Interviewer: The target is a DUF2203 domain-containing protein from Aquificota, with this sequence: MKYFSLHEANSILPQIKLLVDEIKDKRDKLYNVIESYEEEIENQNDELEIMYLKTEITMMNDEINELIDIIESFGAYVKGLDPFLVDFPSEYNGEQIYLCWQEGEEQIEYWHKASEGFAGRKHISLLSEQTGKDKNRLTP

The starting minibinder is: MKRSPKGRKRREIAEAAWLEAFRIYAEAQDEAIAEAGSEEELERAEQRLRRLFSVAFDALLDLLERRLRRERRRR

Folding the sequences together gives this model.
């Protein structure tokens, strides 16, 4: 498992954001195809069209999974899709933590303990304020 | 086509099912991270979990299809 400094995580965040935007676009298109699939079953019920739409849905979901795999290939973890949540493994005082980014945040400013998840997220200023001595681990 | 209230409700159901399948995947990933003894073990577990997410999504899509066909027959 790769451990990120805050600077390292923020340095790849622009790439993460681009991938998240691409996933969001594909997700919206996927939902539209699912709607067409439901309407076809309910109204026209053409078995060839239903099969085509189902194949298209499966292919689009696989494409989204591939994009998630690319995000995770950086060593980060996608923890949510609405809103997108991305965790970056890190450490503080020898303990594993996660630097935490939520879709819409300009940069990584939060963290949580591995055991607490998003519900336990705290601002990174608490790390600097609490320990002045650990500034080397939190410098951009 | 404008989305009717019924069409919008069905899209919301599909969205919720997809997000729920991913939530299950993310929980299993946390367990795999905690249990893996090596990087290779973790990579294999994550690959397996991605396949399981895809299978779970396909199963939910199948259930949706069966429900819609049942409702169509009742019209």

Designer: All structures and effects on binding here are computed by a model, not measured.

Interviewer: What do K6G and L61Y do to the binder?

Designer: Computed binding goes down sharply, so the start remains the parent. Binder Lys6 only grazes target Glu42, but Leu61 sits against target Tyr37, Lys54 and Ile57. Tyrosine may crowd that site, or glycine may loosen the first helix. The model cannot place this design reliably, so the cause is unclear.

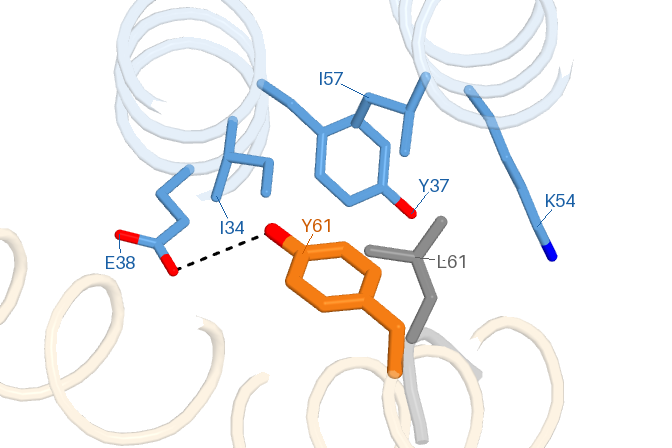
L61Y beside target Ile34, Tyr37, Glu38, Lys54 and Ile57, with the old side chain gray, the new one orange and target residues blue. The close-ups each come from a single predicted structure, whose polar contacts are dashed; the text goes by what most predictions agree on, which may be fewer bonds.

Interviewer: How about R50K with F53N?

Designer: This design is predicted to bind better and becomes the parent. Arg50, on the second helix, forms salt bridges with target Asp69 and Glu72; lysine keeps only the first. Asn53 mostly gives up phenylalanine's contact with target Asn65. Those losses don't explain the gain, but new packing elsewhere might: binder Trp18 reaches target Leu30, and Phe22 reaches target Ile68.

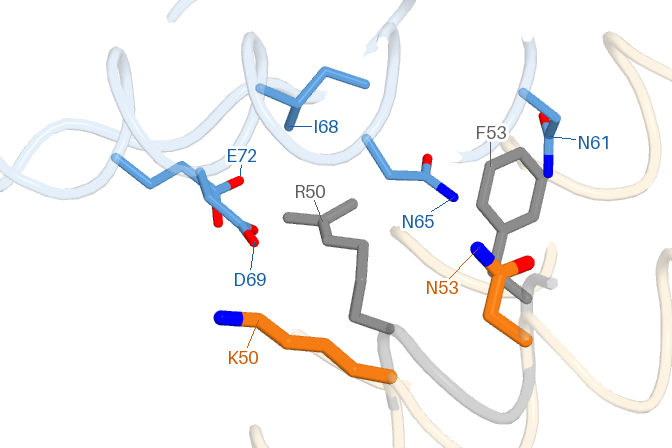
R50K and F53N near target Asn61, Asn65, Ile68, Asp69 and Glu72.

Interviewer: And I33R, E46D and R75V?

Designer: They are predicted to diminish binding and are dropped. Ile33 rests on target Met1 and Tyr77. Arginine loses Met1 and pairs with target Glu72, perhaps displacing binder Gln29, which lets go of Glu72 and Tyr77. Asp46 loses a faint contact, and Val75 gives up arginine's salt bridge and hydrogen bond to target Glu42.

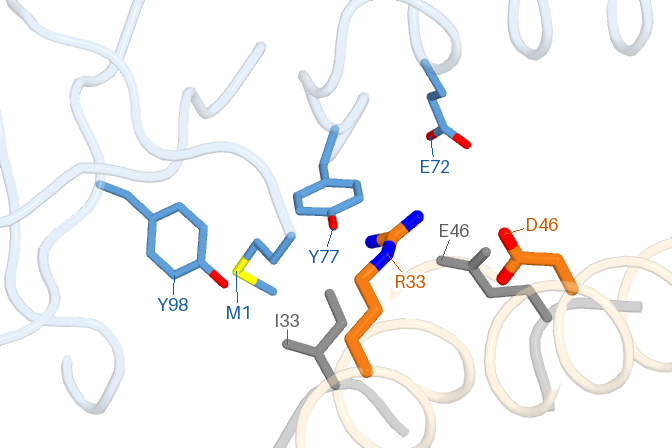
I33R and E46D with target Met1, Glu72, Tyr77 and Tyr98.

Interviewer: What does I13T do alone?

Designer: It is predicted to stabilize the complex, and it carries forward. Ile13 has no stable contact, and threonine only brushes target Glu38. The benefit may be indirect: neighboring Ala14 gains a backbone hydrogen bond to that glutamate, although binder Arg3 and Arg10 lose salt bridges.

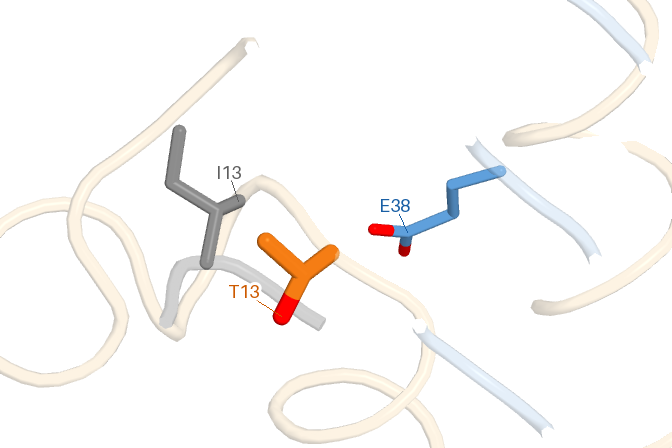
I13T beside target Glu38.

Interviewer: What about E15H, F22R and L61F?

Designer: That design is far less likely to bind, by the model, so the parent stays. Phe22 lies across the target stretch from Val78 to Leu81. Arginine keeps only Leu81 of these and hydrogen-bonds to target Asn65, and the binder shifts. His15 adds hydrogen bonds and Phe61 retains its packing, so losing the ring at 22 is a plausible cause.

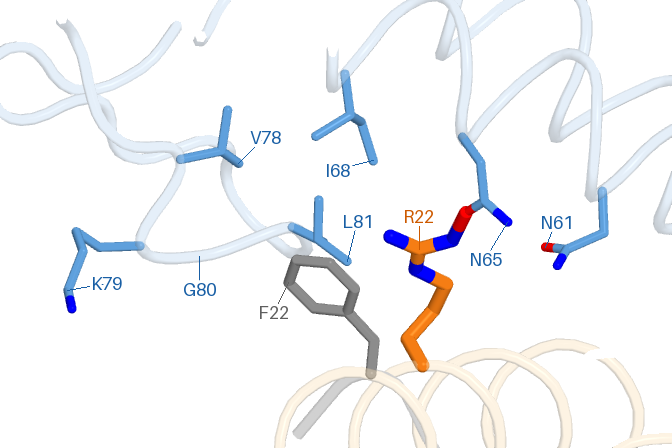
F22R among target Asn65, Ile68 and Val78 through Leu81.

Interviewer: And E15A, I33L and E39R?

Designer: Computed binding holds about level, and none is kept. Leu33 covers target Met1 and Tyr77 as isoleucine does, fitting their similar size and hydrophobicity. Ala15 still touches target Tyr31, while Arg39 loses glutamate's hydrogen bond to the Met1 backbone.

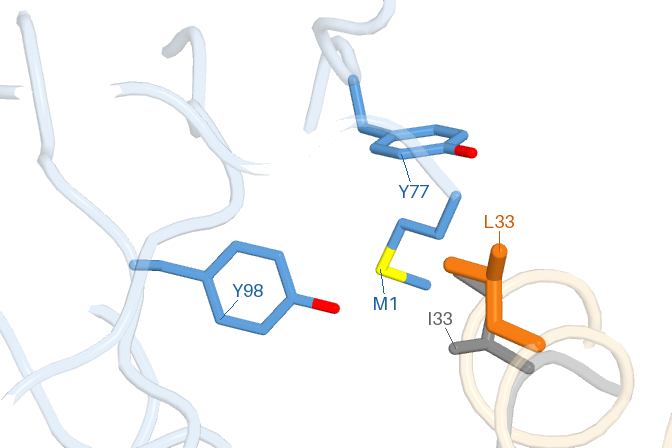
I33L against target Met1, Tyr77 and Tyr98.

Interviewer: How do L19D, F22H and N53F fare?

Designer: They are predicted to destabilize the complex and are set aside. Asp19 trades leucine's packing on target Leu81 for a hydrogen bond to target Tyr31. His22 reaches only Leu81 of phenylalanine's four partners, and Phe53 makes just glancing contacts. Polar side chains seem a poor match for the patch around Leu81.

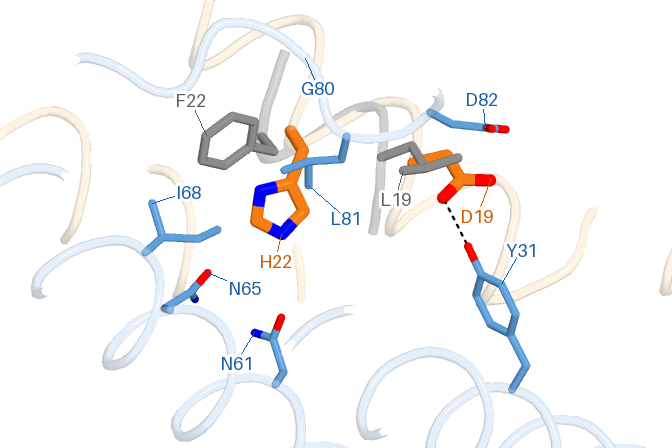
F22H and L19D near target Tyr31, Gly80, Leu81 and Asp82.

Interviewer: What happens with L19V, F57G and L61Y?

Designer: Computed binding drops steeply, and the parent stands. In it, Leu19 touches target Leu81, Phe57 meets target Ile57 and Asn61, and Leu61 meets target Tyr37 and Lys54. Glycine removes a ring and may weaken the helix. This design has no dependable modelled placement, like the earlier one with Tyr61, which casts suspicion on tyrosine without isolating it.

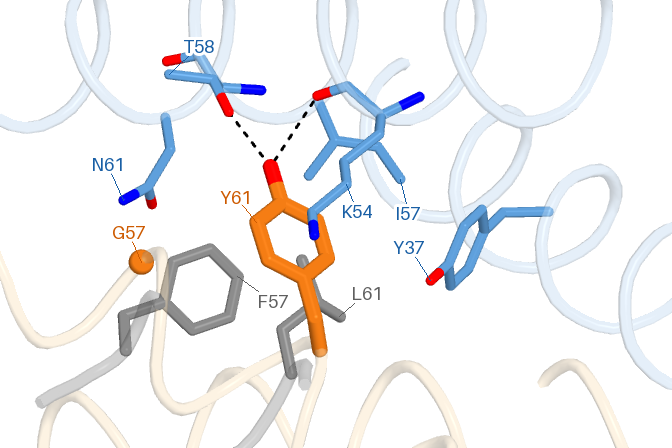
L61Y and F57G with target Tyr37, Lys54, Ile57, Thr58 and Asn61.

Interviewer: And R8K, T13I and F57L?

Designer: The design is predicted to bind worse and is discarded. Leu57 keeps target Asn61 but loses target Ile57, suggesting that phenylalanine's reach matters. Position 8 stays off the target and position 13 still skims target Glu38, but undoing I13T may also contribute.

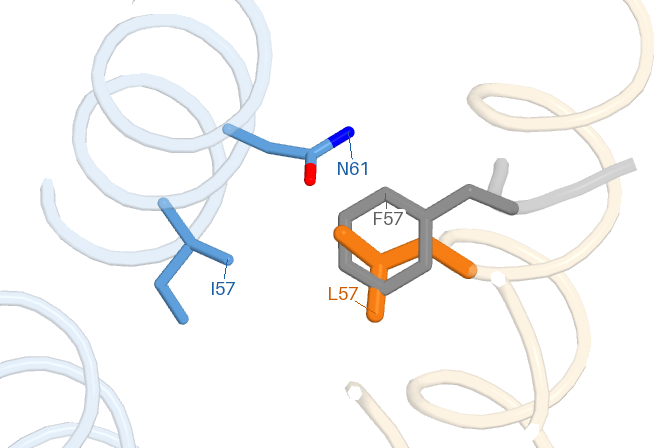
F57L beside target Ile57 and Asn61.

Interviewer: What about W18A with N53F?

Designer: The pair is predicted to diminish binding greatly, so neither stays. Trp18 contacts target Arg27, Leu30, Tyr31, Ile64 and Leu81 and hydrogen-bonds to target Asn61. Alanine reaches none of them, probably leaving a largely hydrophobic hollow empty. Phe53, like asparagine, only grazes target Asn65.

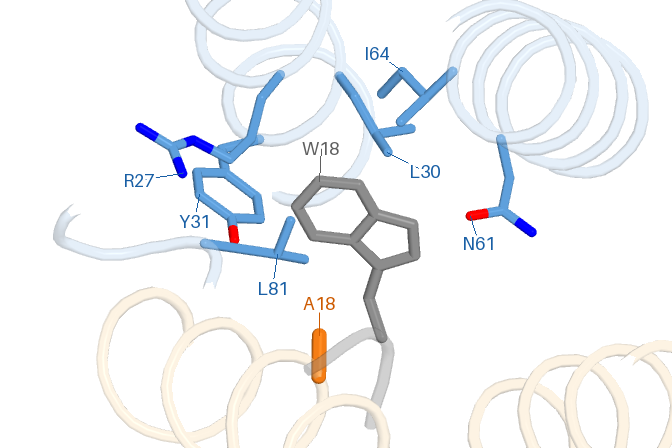
W18A among target Arg27, Leu30, Tyr31, Asn61, Ile64 and Leu81.

Interviewer: And L19N with Y25K?

Designer: By the model, this design is much less likely to bind, and it is dropped. Lys25 turns tyrosine's faint contact with target Glu72 into a salt bridge, but Asn19 loses leucine's firm packing on target Leu81. As with aspartate, a polar group at 19 may be the problem.

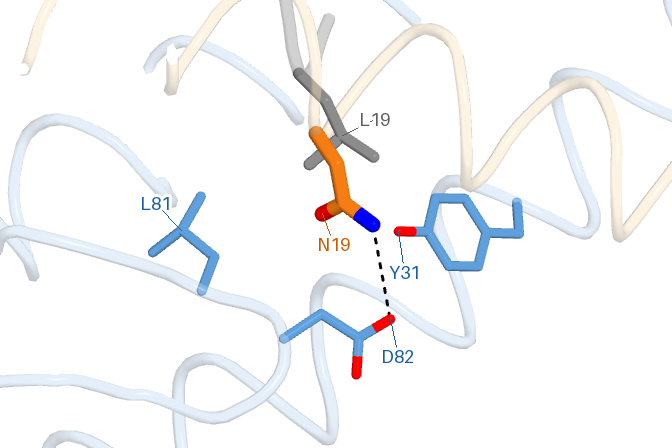
L19N near target Tyr31, Leu81 and Asp82.

Interviewer: What comes of E15L, F22W and F57S?

Designer: They are predicted to destabilize the complex severely, leaving the parent in place. There is no trustworthy arrangement from which to read new contacts. Tryptophan may be too bulky where Phe22 meets target Gly80, serine is probably too small to replace Phe57, and Glu15's contacts with target Tyr31 and Ile34 may change too.

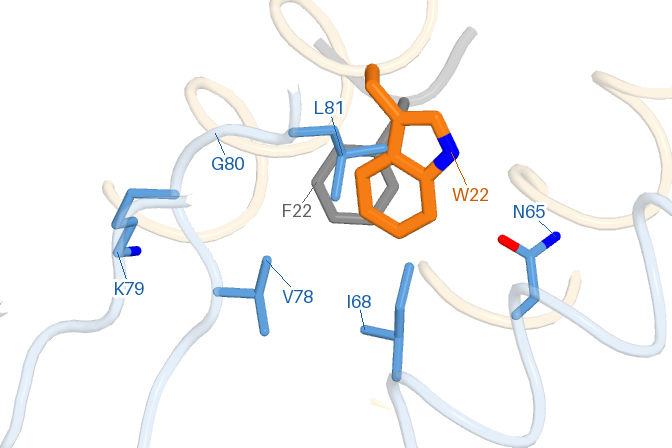
F22W with target Asn65, Ile68 and Val78 through Leu81.

Interviewer: How about Y25K, E31R and N53F?

Designer: Computed binding goes up, giving a new parent. Lys25 again pairs with target Glu72, while Arg31 stays off the interface. Where Asn53 hardly reaches the target, Phe53 now nestles against its Asn61, Asn65, Ile68 and Leu81. These gains may outweigh contacts lost by binder Lys50 and Leu61, though no single swap can take the credit.

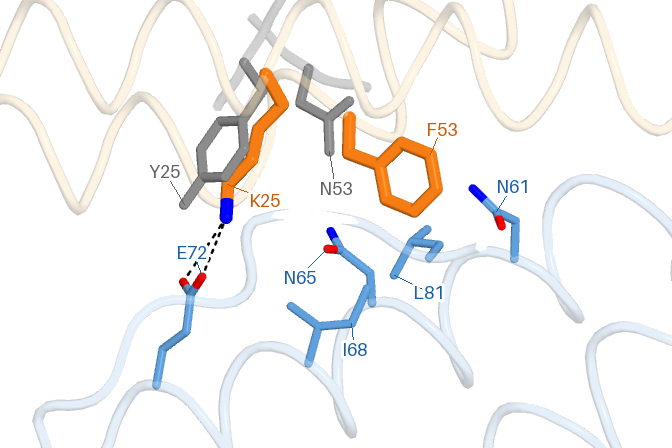
N53F and Y25K with target Asn61, Asn65, Ile68, Glu72 and Leu81.

Interviewer: And I33V with D62E?

Designer: This design is predicted to bind worse, so both are left behind. Val33 still meets target Met1 and Tyr77, and Glu62 preserves the salt bridge to target Lys54. Binder Phe53 and Arg69 lose contacts while Leu61 regains some, which offers no clear explanation.

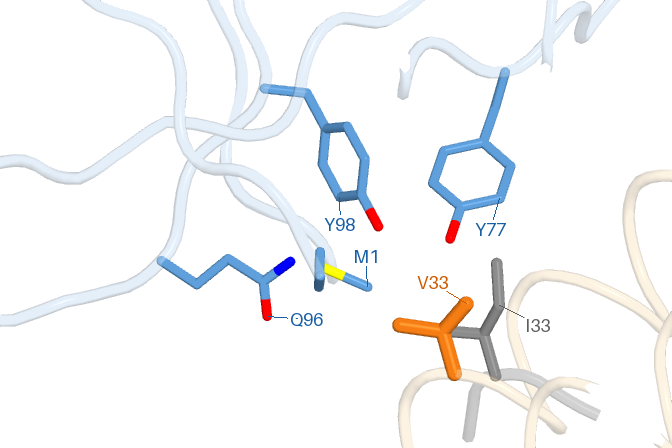
I33V beside target Met1, Tyr77, Gln96 and Tyr98.

Interviewer: What do A17V, W18L, A26V and L49I do?

Designer: Together they are predicted to boost binding, and all join the parent. Leu18 covers less than tryptophan but, unlike alanine, holds on to target Arg27, Tyr31 and Leu81, so a medium hydrophobic side chain seems sufficient. Val26 presses on target Lys79, which alanine only brushes. Val17 and Ile49 make no lasting target contact, so any contribution from them is probably indirect.

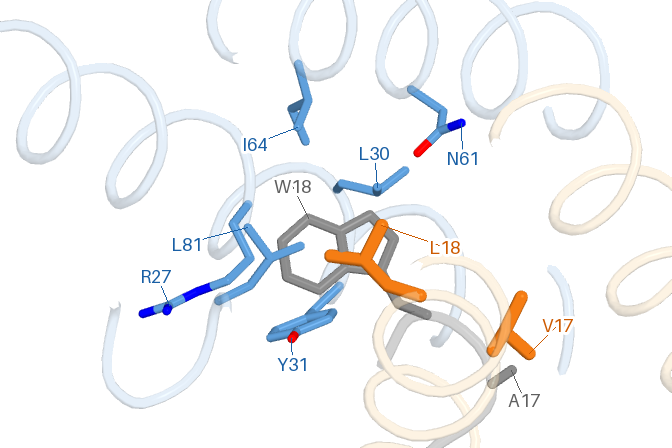
W18L and A17V near target Arg27, Leu30, Tyr31, Asn61, Ile64 and Leu81.

Interviewer: And K6A, T13I and R48E?

Designer: Predicted binding is essentially unchanged, and the parent is retained. Ile13 touches target Glu38 as threonine does, Ala6 loses only a slight contact with target Glu42, and position 48 remains off the interface. Threonine's earlier advantage may depend on its surroundings.

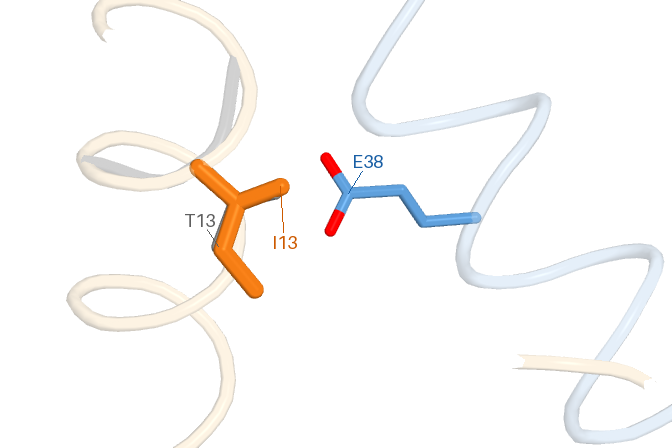
T13I beside target Glu38.

Interviewer: What about R67E alone?

Designer: Computed binding hardly moves, and the swap isn't kept. Neither side chain holds a contact with the target, which probably explains why reversing the charge is tolerated.

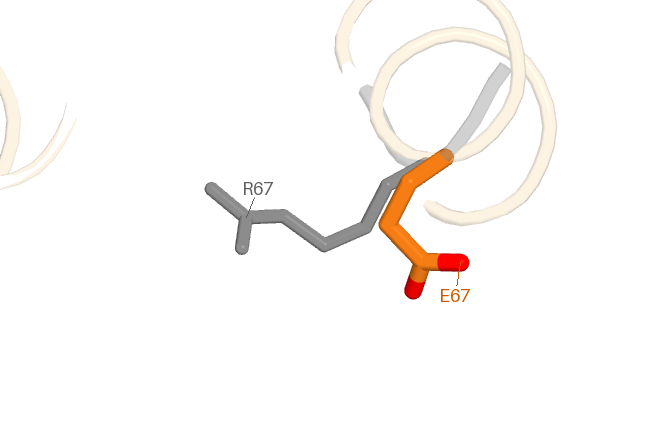
R67E, with no target residue close enough to draw.

Interviewer: And F53T?

Designer: The design is about as likely to bind, by the model, so Phe53 stays. Threonine loses the ring's packing on target Ile68 and scarcely meets target Asn65, while binder Gln29 gains a hydrogen bond to target Glu72. The ring appears dispensable in this parent.

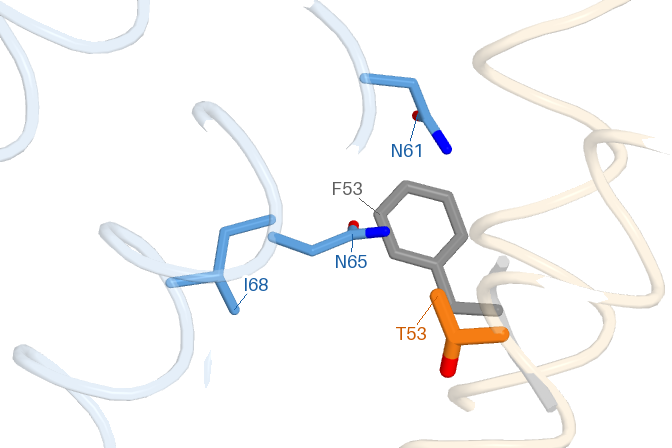
F53T near target Asn61, Asn65 and Ile68.

Interviewer: Which design is best overall?

Designer: The one carrying I13T, A17V, W18L, Y25K, A26V, E31R, L49I and R50K, with position 53 back at phenylalanine. It is predicted to bind far better than the start: MKRSPKGRKRRETAEAVLLEAFRIKVEAQDRAIAEAGSEEELERAEQRIKRLFSVAFDALLDLLERRLRRERRRR

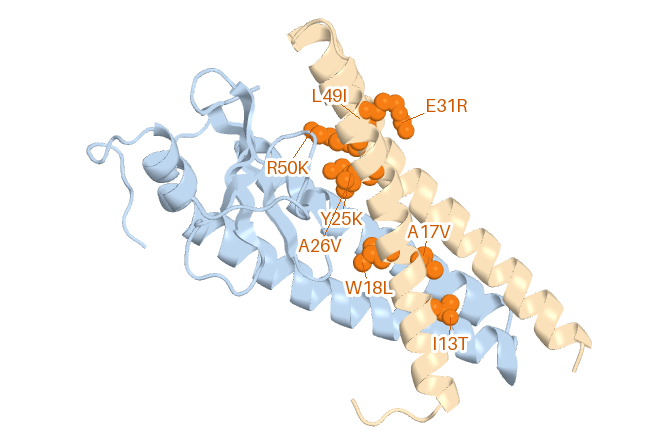
The whole complex, with the target pale blue, the binder pale orange and side chains that differ from the start as orange spheres.

Interviewer: What does this target want from a binder?

Designer: The predictions favor a hydrophobic face across both helices. On the first, that means leucine or tryptophan at 18 against target Tyr31, Leu19 on target Leu81, Phe22 across target Val78 to Leu81, Val26 on target Lys79, and isoleucine or leucine at 33 against target Met1 and Tyr77. On the second, it means Phe57 and Leu61 around target Ile57, while 53 and 67 are more forgiving.

Complementary charges border that face in the best model: binder Lys25, Asp30 and Asp62 pair with target Glu72, Lys79 and Lys54, respectively. The predictions disfavor designs with alanine at 18, polar residues at 19, replacements for Phe22, smaller residues at 57 or aromatic rings at 61. Those swaps all come in combinations, so their individual effects are inferred, but new polar contacts repeatedly fail to make up for lost central packing.